# Nanobody substitutions at the interface with UPF0434 protein B9Z32_09640

## The starting design

The starting design is a 125-residue nanobody (VHH) that sits against a largely nonpolar patch of its target, UPF0434 protein B9Z32_09640 from Pseudomonadota. All structures and binding effects described here are computed, and none has been measured.

Target sequence: MDTKLLELLVCPVTKGPLDVQRDLQEIWSRSARLAYPIRNGIPILLENEARTLSDEELEQLKPRTPLV

Starting nanobody sequence: DVQLVESGGGSVQAGGSLRLSCAASGKTDSLYYMGWFRQAPGKEREGVAAGSTRDGSTYYADSVKGRFTVSLDNAENTVYLQMNSLKPEDTALYYCAATSFYFLGGIIEELYLYWGQGTQVTVSS

In silico complex, binder last:
Amino acid sequence: MDTKLLELLVCPVTKGPLDVQRDLQEIWSRSARLAYPIRNGIPILLENEARTLSDEELEQLKPRTPLV
Amino acid sequence: DVQLVESGGGSVQAGGSLRLSCAASGKTDSLYYMGWFRQAPGKEREGVAAGSTRDGSTYYADSVKGRFTVSLDNAENTVYLQMNSLKPEDTALYYCAATSFYFLGGIIEELYLYWGQGTQVTVSS
Repeated sequence: MDTKLLELLVCPVTKGPLDVQRDLQEIWSRSARLAYPIRNGIPILLENEARTLSDEELEQLKPRTPLV
Repeated sequence: DVQLVESGGGSVQAGGSLRLSCAASGKTDSLYYMGWFRQAPGKEREGVAAGSTRDGSTYYADSVKGRFTVSLDNAENTVYLQMNSLKPEDTALYYCAATSFYFLGGIIEELYLYWGQGTQVTVSS
């Protein structure tokens, strides 16, 4: 699936943005705390197919606080 | 792993009405949108209308707003298109389409994964 098209997708649970994790073949929703699988290049946006993100994984997605 | 079958096409005089139906089968519990696209001879395929299976939101092309109504029956995995006040420019092959992707707007053709064979609508003047 085209990378440009993946950017159009949003989380079906929260309507929040998604972050592609190519090495894991997953697409992550920080707002839902879910990692959806990508199978054969296609995101499977089903909650019952997703795994829960760990605290460490959520930290990867946090925006950095800029210095004053 | 989703199959779509359209019905209800035909010929009608301008100003008339038609109702299209599309039944989905297979792994339909993953679908987030069902909708309709059309292609007139010599033109690119265009989005017509779509509905969200999640919240019932509907989306329409400007050219059909006020004349066409999309509706979903989630219990029957069926999407309908009620077409009123038909015009000759509505003549096209109408495709049912569905997707398990979730996105804003509802009518982004490239994000629709499953497609029917199409049903012809012909509107004569």

Residues are numbered sequentially along each chain, not by an antibody scheme.

CDR3 supplies most of the interface. Its F101 lies among target M1, L9, I42 and P43. Its Y102 forms a backbone-to-backbone hydrogen bond with target V10 and rests against V10, P12 and K15. Further along, the loop meets the target helix that carries L5 and L8: binder I108 touches L8, binder E110 touches L5, and binder L111 spans both leucines and the adjoining L9.

In CDR1, S30 meets target L46, while Y32 lies against target P12 and L45 and hydrogen-bonds to the L45 backbone. CDR2 adds polar contacts, with R54 hydrogen-bonding to the backbone of target P12 and D55 forming a salt bridge with target K15.

Each mutant is made from, and compared with, the current lead, meaning the best design up to that point. The starting design holds that role first.

## CDR3 beside the target helix

The I108D mutant is expected to be a weaker binder than the starting design. Binder I108 rests against target L8, whereas aspartate finds no stable partner. Binder L111 also loses target L5 and L9, and the salt bridge from binder D55 to target K15 disappears. A charged group is costly to bury against leucine, which probably loosens this stretch of CDR3 from the helix. The lead keeps I108.

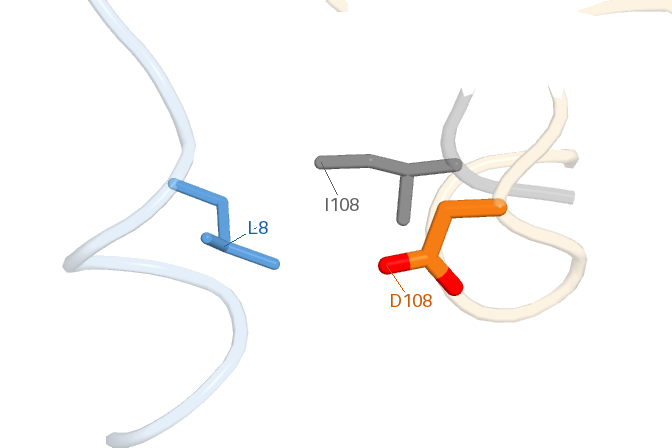
Binder substitution I108D beside target L8, with the old side chain in gray, the new one in orange and the target residue in blue. In every panel, a dashed line is a polar contact in that particular model; the description keeps to bonds found in a majority of the models.

L104I, also in CDR3, makes the nanobody less likely to bind, by the model. Leucine and isoleucine both only graze target L8, so the contacts do not explain the difference. The substitution is not carried forward.

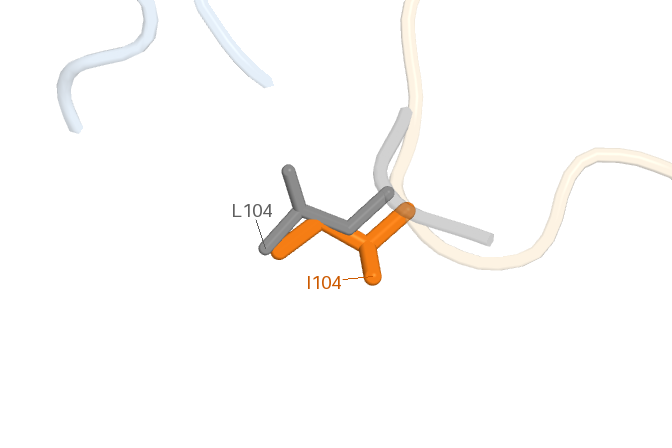
Binder substitution L104I, with no target residue near enough to be drawn.

## Aromatic side chains and CDR2 at the target loops

With Y32F in CDR1, predicted binding is essentially unchanged. Phenylalanine keeps the ring against target P12 and L45, but it lacks the hydroxyl, and the hydrogen bond to the L45 backbone is lost. That bond appears to add little, perhaps because its partners can bond to water instead. With no gain, the lead retains tyrosine.

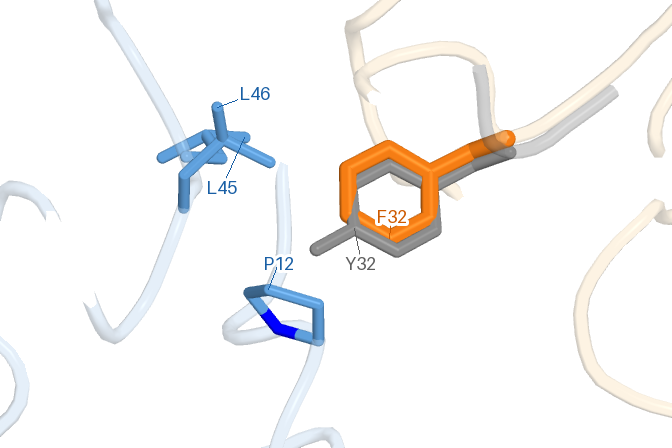
Binder substitution Y32F with target P12, L45 and L46.

Y32I is expected to give a much weaker binder. Whereas tyrosine has a defined seat on target P12 and L45, this mutant cannot be placed reliably on the target, so its contacts are unknown. Isoleucine is hydrophobic, but it branches close to the backbone and may be a poor match for a space that suits a flat ring. It is set aside.

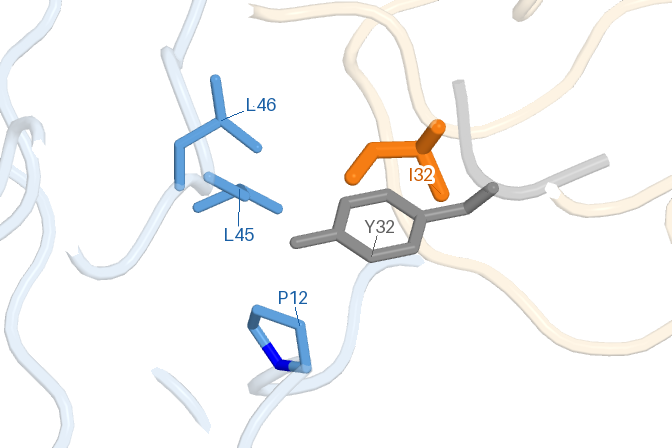
Binder substitution Y32I with target P12, L45 and L46.

By the model, the CDR3 mutant F103V is far less likely to bind. Binder F103 makes only glancing contact with target L8, L9 and V10, yet with valine no dependable binding arrangement emerges. Such light contacts do not account for so large an effect. One possibility is that the ring supports the shape of CDR3, and with it the placement of its neighbors. The starting design remains the lead.

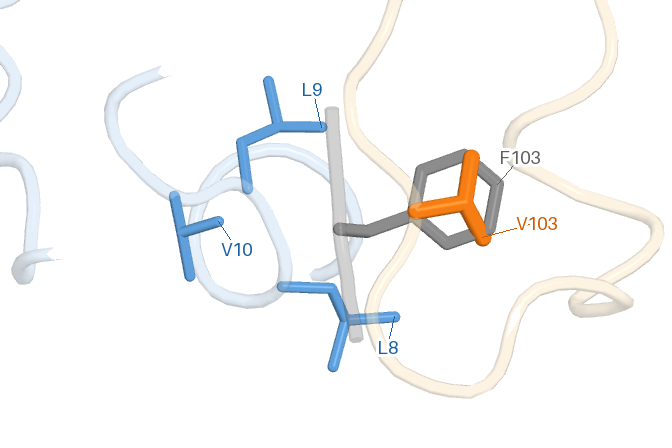
Binder substitution F103V with target L8, L9 and V10.

The CDR2 mutant S52N is expected to be a stronger binder. Neither serine nor asparagine holds a lasting contact with the target, so the gain has no direct explanation and may reflect a change in loop conformation. The salt bridge between binder D55 and target K15 is lost, which suggests that it is dispensable. S52N becomes the current lead.

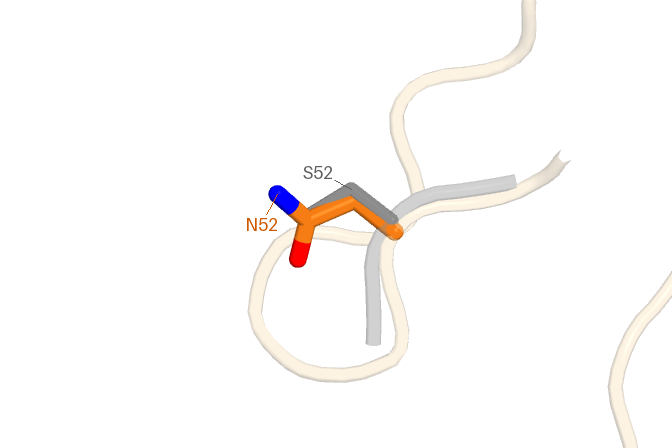
Binder substitution S52N, with no target residue close enough to appear.

Adding F101L in CDR3 makes the nanobody much more likely to bind, by the model. Phenylalanine touches target M1, L9, I42 and P43, while leucine gives up I42 and keeps the rest. The smaller, more flexible side chain plausibly settles into this nonpolar site with less strain, so that fit matters more than reach. The current lead is now S52N/F101L.

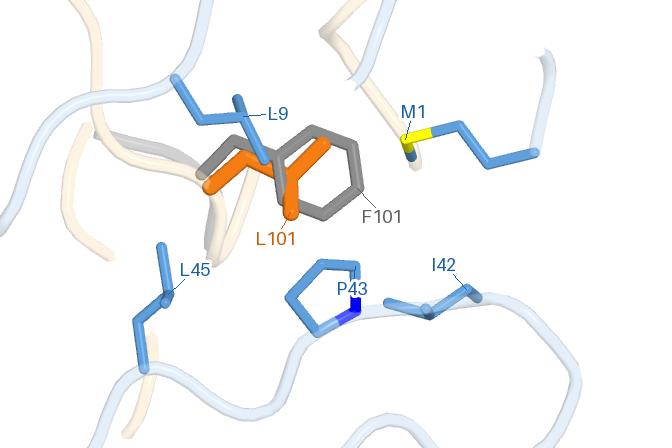
Binder substitution F101L with target M1, L9, I42, P43 and L45.

At the next position, Y102R is expected to produce a far weaker binder. In the current lead, Y102 lies against target V10 and P12 and pairs its backbone with that of V10. The arginine mutant has no trustworthy modelled position on the target. A long, charged side chain probably cannot replace a ring over these nonpolar residues, and nearby target K15 might repel it. Y102 stays.

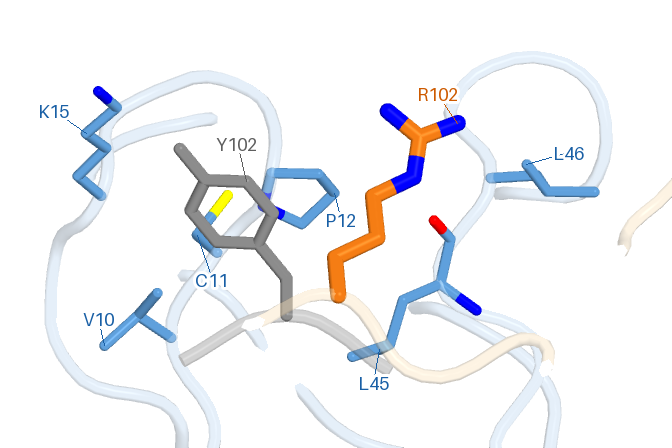
Binder substitution Y102R with target V10, C11, P12, K15, L45 and L46.

## The surface around target V10, P12 and I42

L113F, late in CDR3, leaves the design less likely to bind, by the model. Binder L113 touches target I42 in the current lead, and phenylalanine does the same, while binder F103 gains a contact with target L9. These contacts do not explain the decline, although the larger ring may be harder to accommodate. The substitution is dropped.

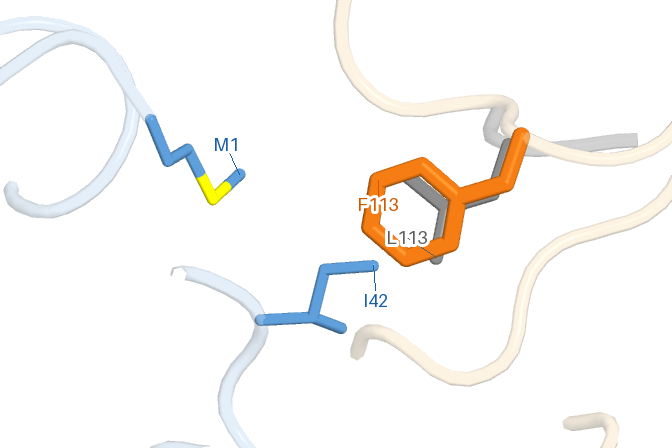
Binder substitution L113F with target M1 and I42.

Y32F, now made in the S52N/F101L background, is expected to bind about as well as the current lead. The ring again stays on target P12 and L45 without the hydrogen bond, and this time binder S30 also loses target L46. The agreement between backgrounds supports the inference that the ring matters more than its hydroxyl. The lead is unchanged.

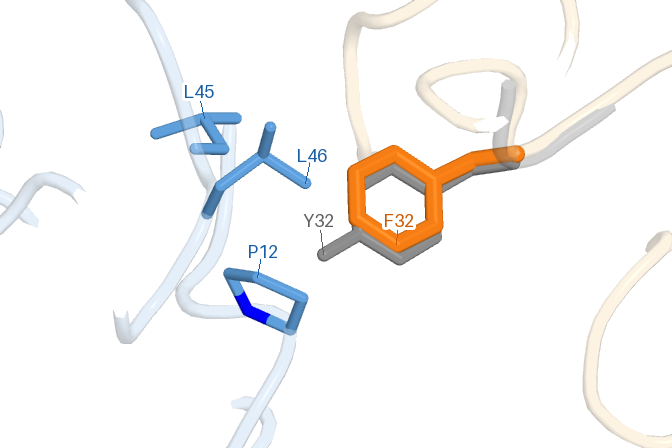
Binder substitution Y32F in the S52N/F101L background, with target P12, L45 and L46.

Repeating L104I on the current lead makes little difference to predicted binding. Binder L104 now rests against target V10, and isoleucine preserves that contact. The same substitution is unfavorable in the starting design, so its effect seems to depend on how the surrounding loop sits. Leucine is retained.

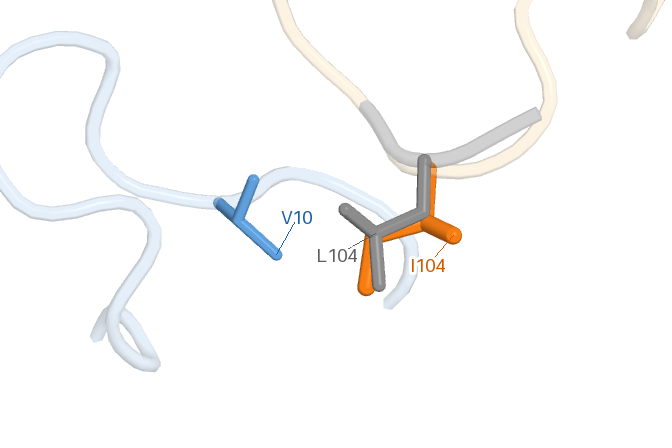
Binder substitution L104I with target V10.

The Y32A mutant is expected to be a weaker binder. Alanine gives up the tyrosine's contacts with target P12 and L45, including the hydrogen bond, and makes no stable ones of its own. Binder R54 gains a hydrogen bond to the backbone of target L45, but this apparently does not make up for the missing ring. Alanine is not adopted.

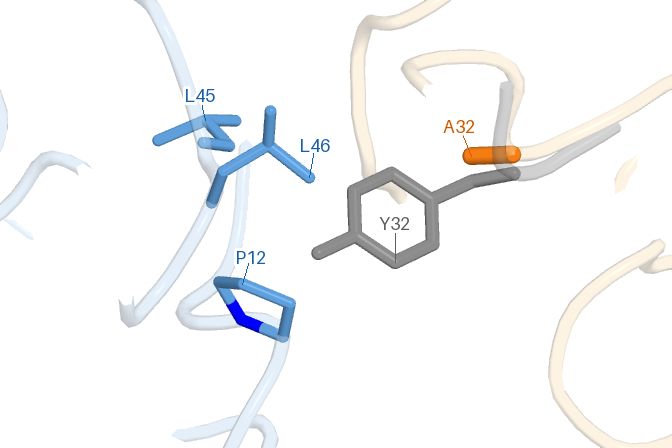
Binder substitution Y32A with target P12, L45 and L46.

With Y102W, the model rates binding as less likely. Tryptophan keeps the backbone hydrogen bond to target V10, still covers V10 and P12, and also reaches K15. Nearby, binder F103 gains target L9 while binder L104 loses V10. The bulkier ring may shift CDR3 into a less favorable fit despite its added reach. The lead keeps tyrosine.

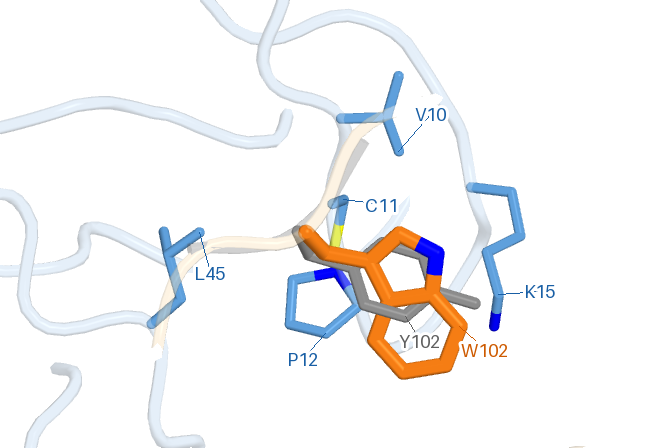
Binder substitution Y102W with target V10, C11, P12, K15 and L45.

L104R is expected to be neither a stronger nor a weaker binder. Like leucine, arginine lies against target V10, and it adds a hydrogen bond to the backbone of target K15. Its hydrocarbon stem can probably stand in for leucine, while the new bond may only repay the cost of ordering and partly desolvating the side chain. It is not carried forward.

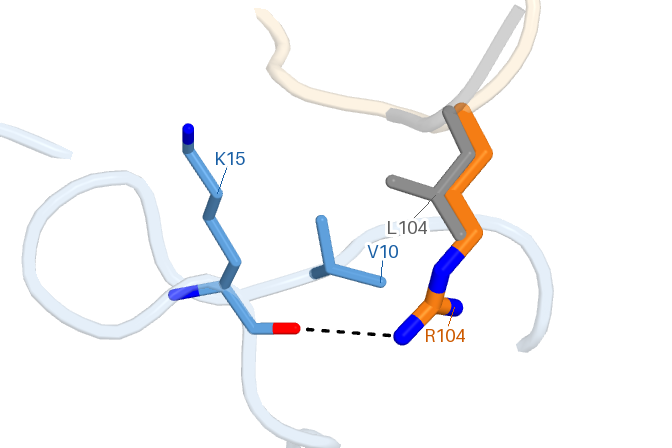
Binder substitution L104R with target V10 and K15.

Placing arginine in CDR1, as Y32R, makes the nanobody far less likely to bind, by the model. Arginine keeps the contact with target P12 and a hydrogen bond to the L45 backbone, but no longer packs against L45. Binder Y102 gains a contact with target C11. Read alongside Y32F, this suggests that aromatic packing is what counts at position 32, and that a charged chain cannot compensate by hydrogen bonding. The lead stays as it is.

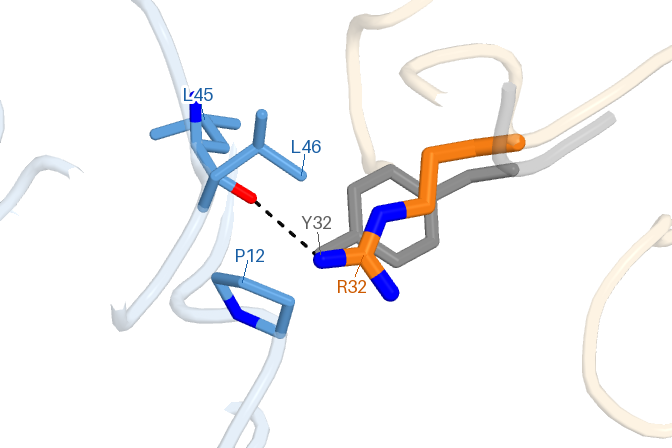
Binder substitution Y32R with target P12, L45 and L46.

## CDR3 along the target segment from L5 to P12

L111I is expected to yield a weaker binder. Binder L111 spans target L5, L8 and L9, whereas isoleucine touches only L5 and L8. The two side chains are alike in size and hydrophobicity, so the likely cause is shape, with leucine's more distant branch better placed to reach L9. L111 is kept.

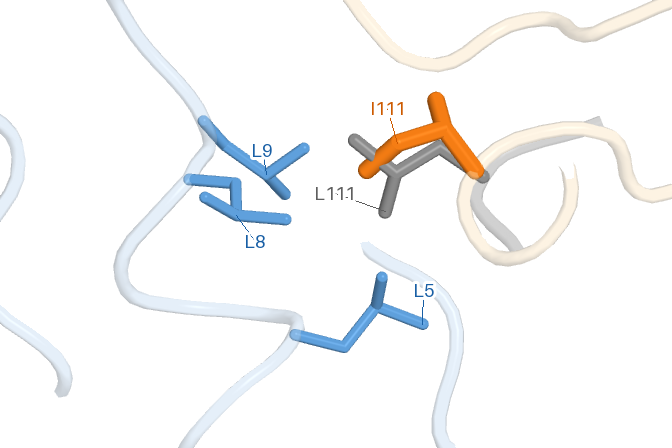
Binder substitution L111I with target L5, L8 and L9.

By the model, Y102H is much less likely to bind. The backbone hydrogen bond to target V10 survives, but the side chain now meets P12 and L45 instead of V10 and P12. CDR1 is affected too: binder S30 loses target L46, and binder Y32 loses both target P12 and its hydrogen bond to L45. The smaller, more polar ring seems to leave V10 uncovered and intrude on the site of Y32. The substitution is set aside.

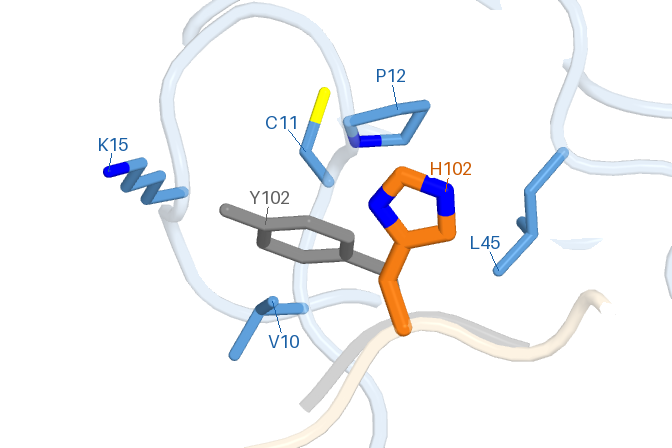
Binder substitution Y102H with target V10, C11, P12, K15 and L45.

The L111N mutant is expected to be a much weaker binder. Leucine sits against target L5, L8 and L9, but with asparagine the complex cannot be modelled with confidence. Asparagine branches at the same point as leucine, yet its amide needs hydrogen-bond partners that leucine side chains cannot offer. Polarity therefore appears more damaging here than the altered shape of isoleucine. The current lead stands.

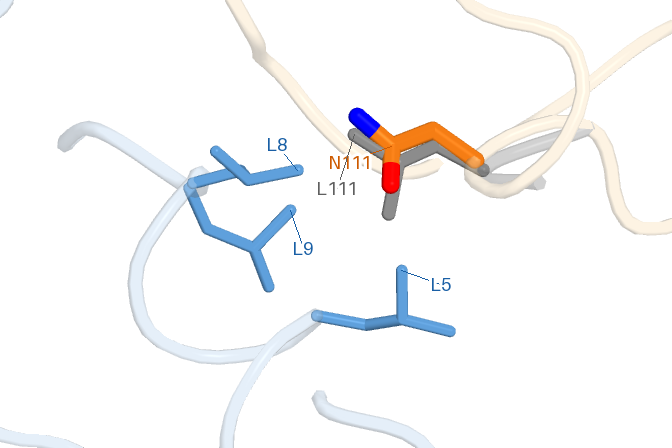
Binder substitution L111N, with the mutant laid onto the earlier design's pose, beside target L5, L8 and L9.

## The resulting interface

The best design overall is S52N/F101L. It is expected to be a much stronger binder than the starting design, and its interface is predicted with confidence.

Final nanobody sequence: DVQLVESGGGSVQAGGSLRLSCAASGKTDSLYYMGWFRQAPGKEREGVAAGNTRDGSTYYADSVKGRFTVSLDNAENTVYLQMNSLKPEDTALYYCAATSLYFLGGIIEELYLYWGQGTQVTVSS

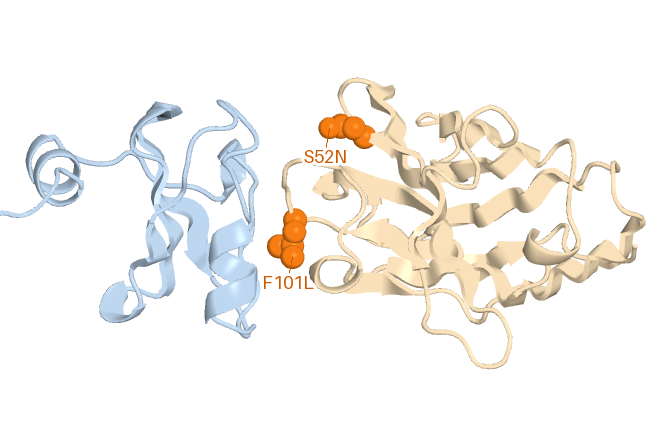
The whole final complex, with the target in pale blue, the binder in pale orange and the side chains changed by S52N/F101L as orange spheres.

## What the target wants from a binder

The predictions favor well-fitted nonpolar side chains, with binder positions 32, 101, 102, 108 and 111 carrying the interface. Leucine is strongly preferred to phenylalanine at 101, against target M1, L9 and P43. Tyrosine is the best residue tried at 102, where it covers target V10 and P12 while its backbone pairs with V10. Position 32 calls for an aromatic ring, tyrosine or phenylalanine, over target P12 and L45. At the target helix, the favored residues are isoleucine at 108 and leucine at 111.

Around this core, the predictions prefer binder N52 to serine, F103 to valine and L113 to phenylalanine, for reasons the contacts leave open. Position 104 is more permissive in the final design, accepting leucine, isoleucine or arginine against target V10.

The changes to avoid, by the model, are charged or strongly polar side chains at binder positions 32, 102, 108 and 111, removal of the rings at 32, 102 and 103, and added bulk at 102 or 113. Side-chain hydrogen bonds and the salt bridge to target K15 appear to count for less than a close match to the target's nonpolar surface.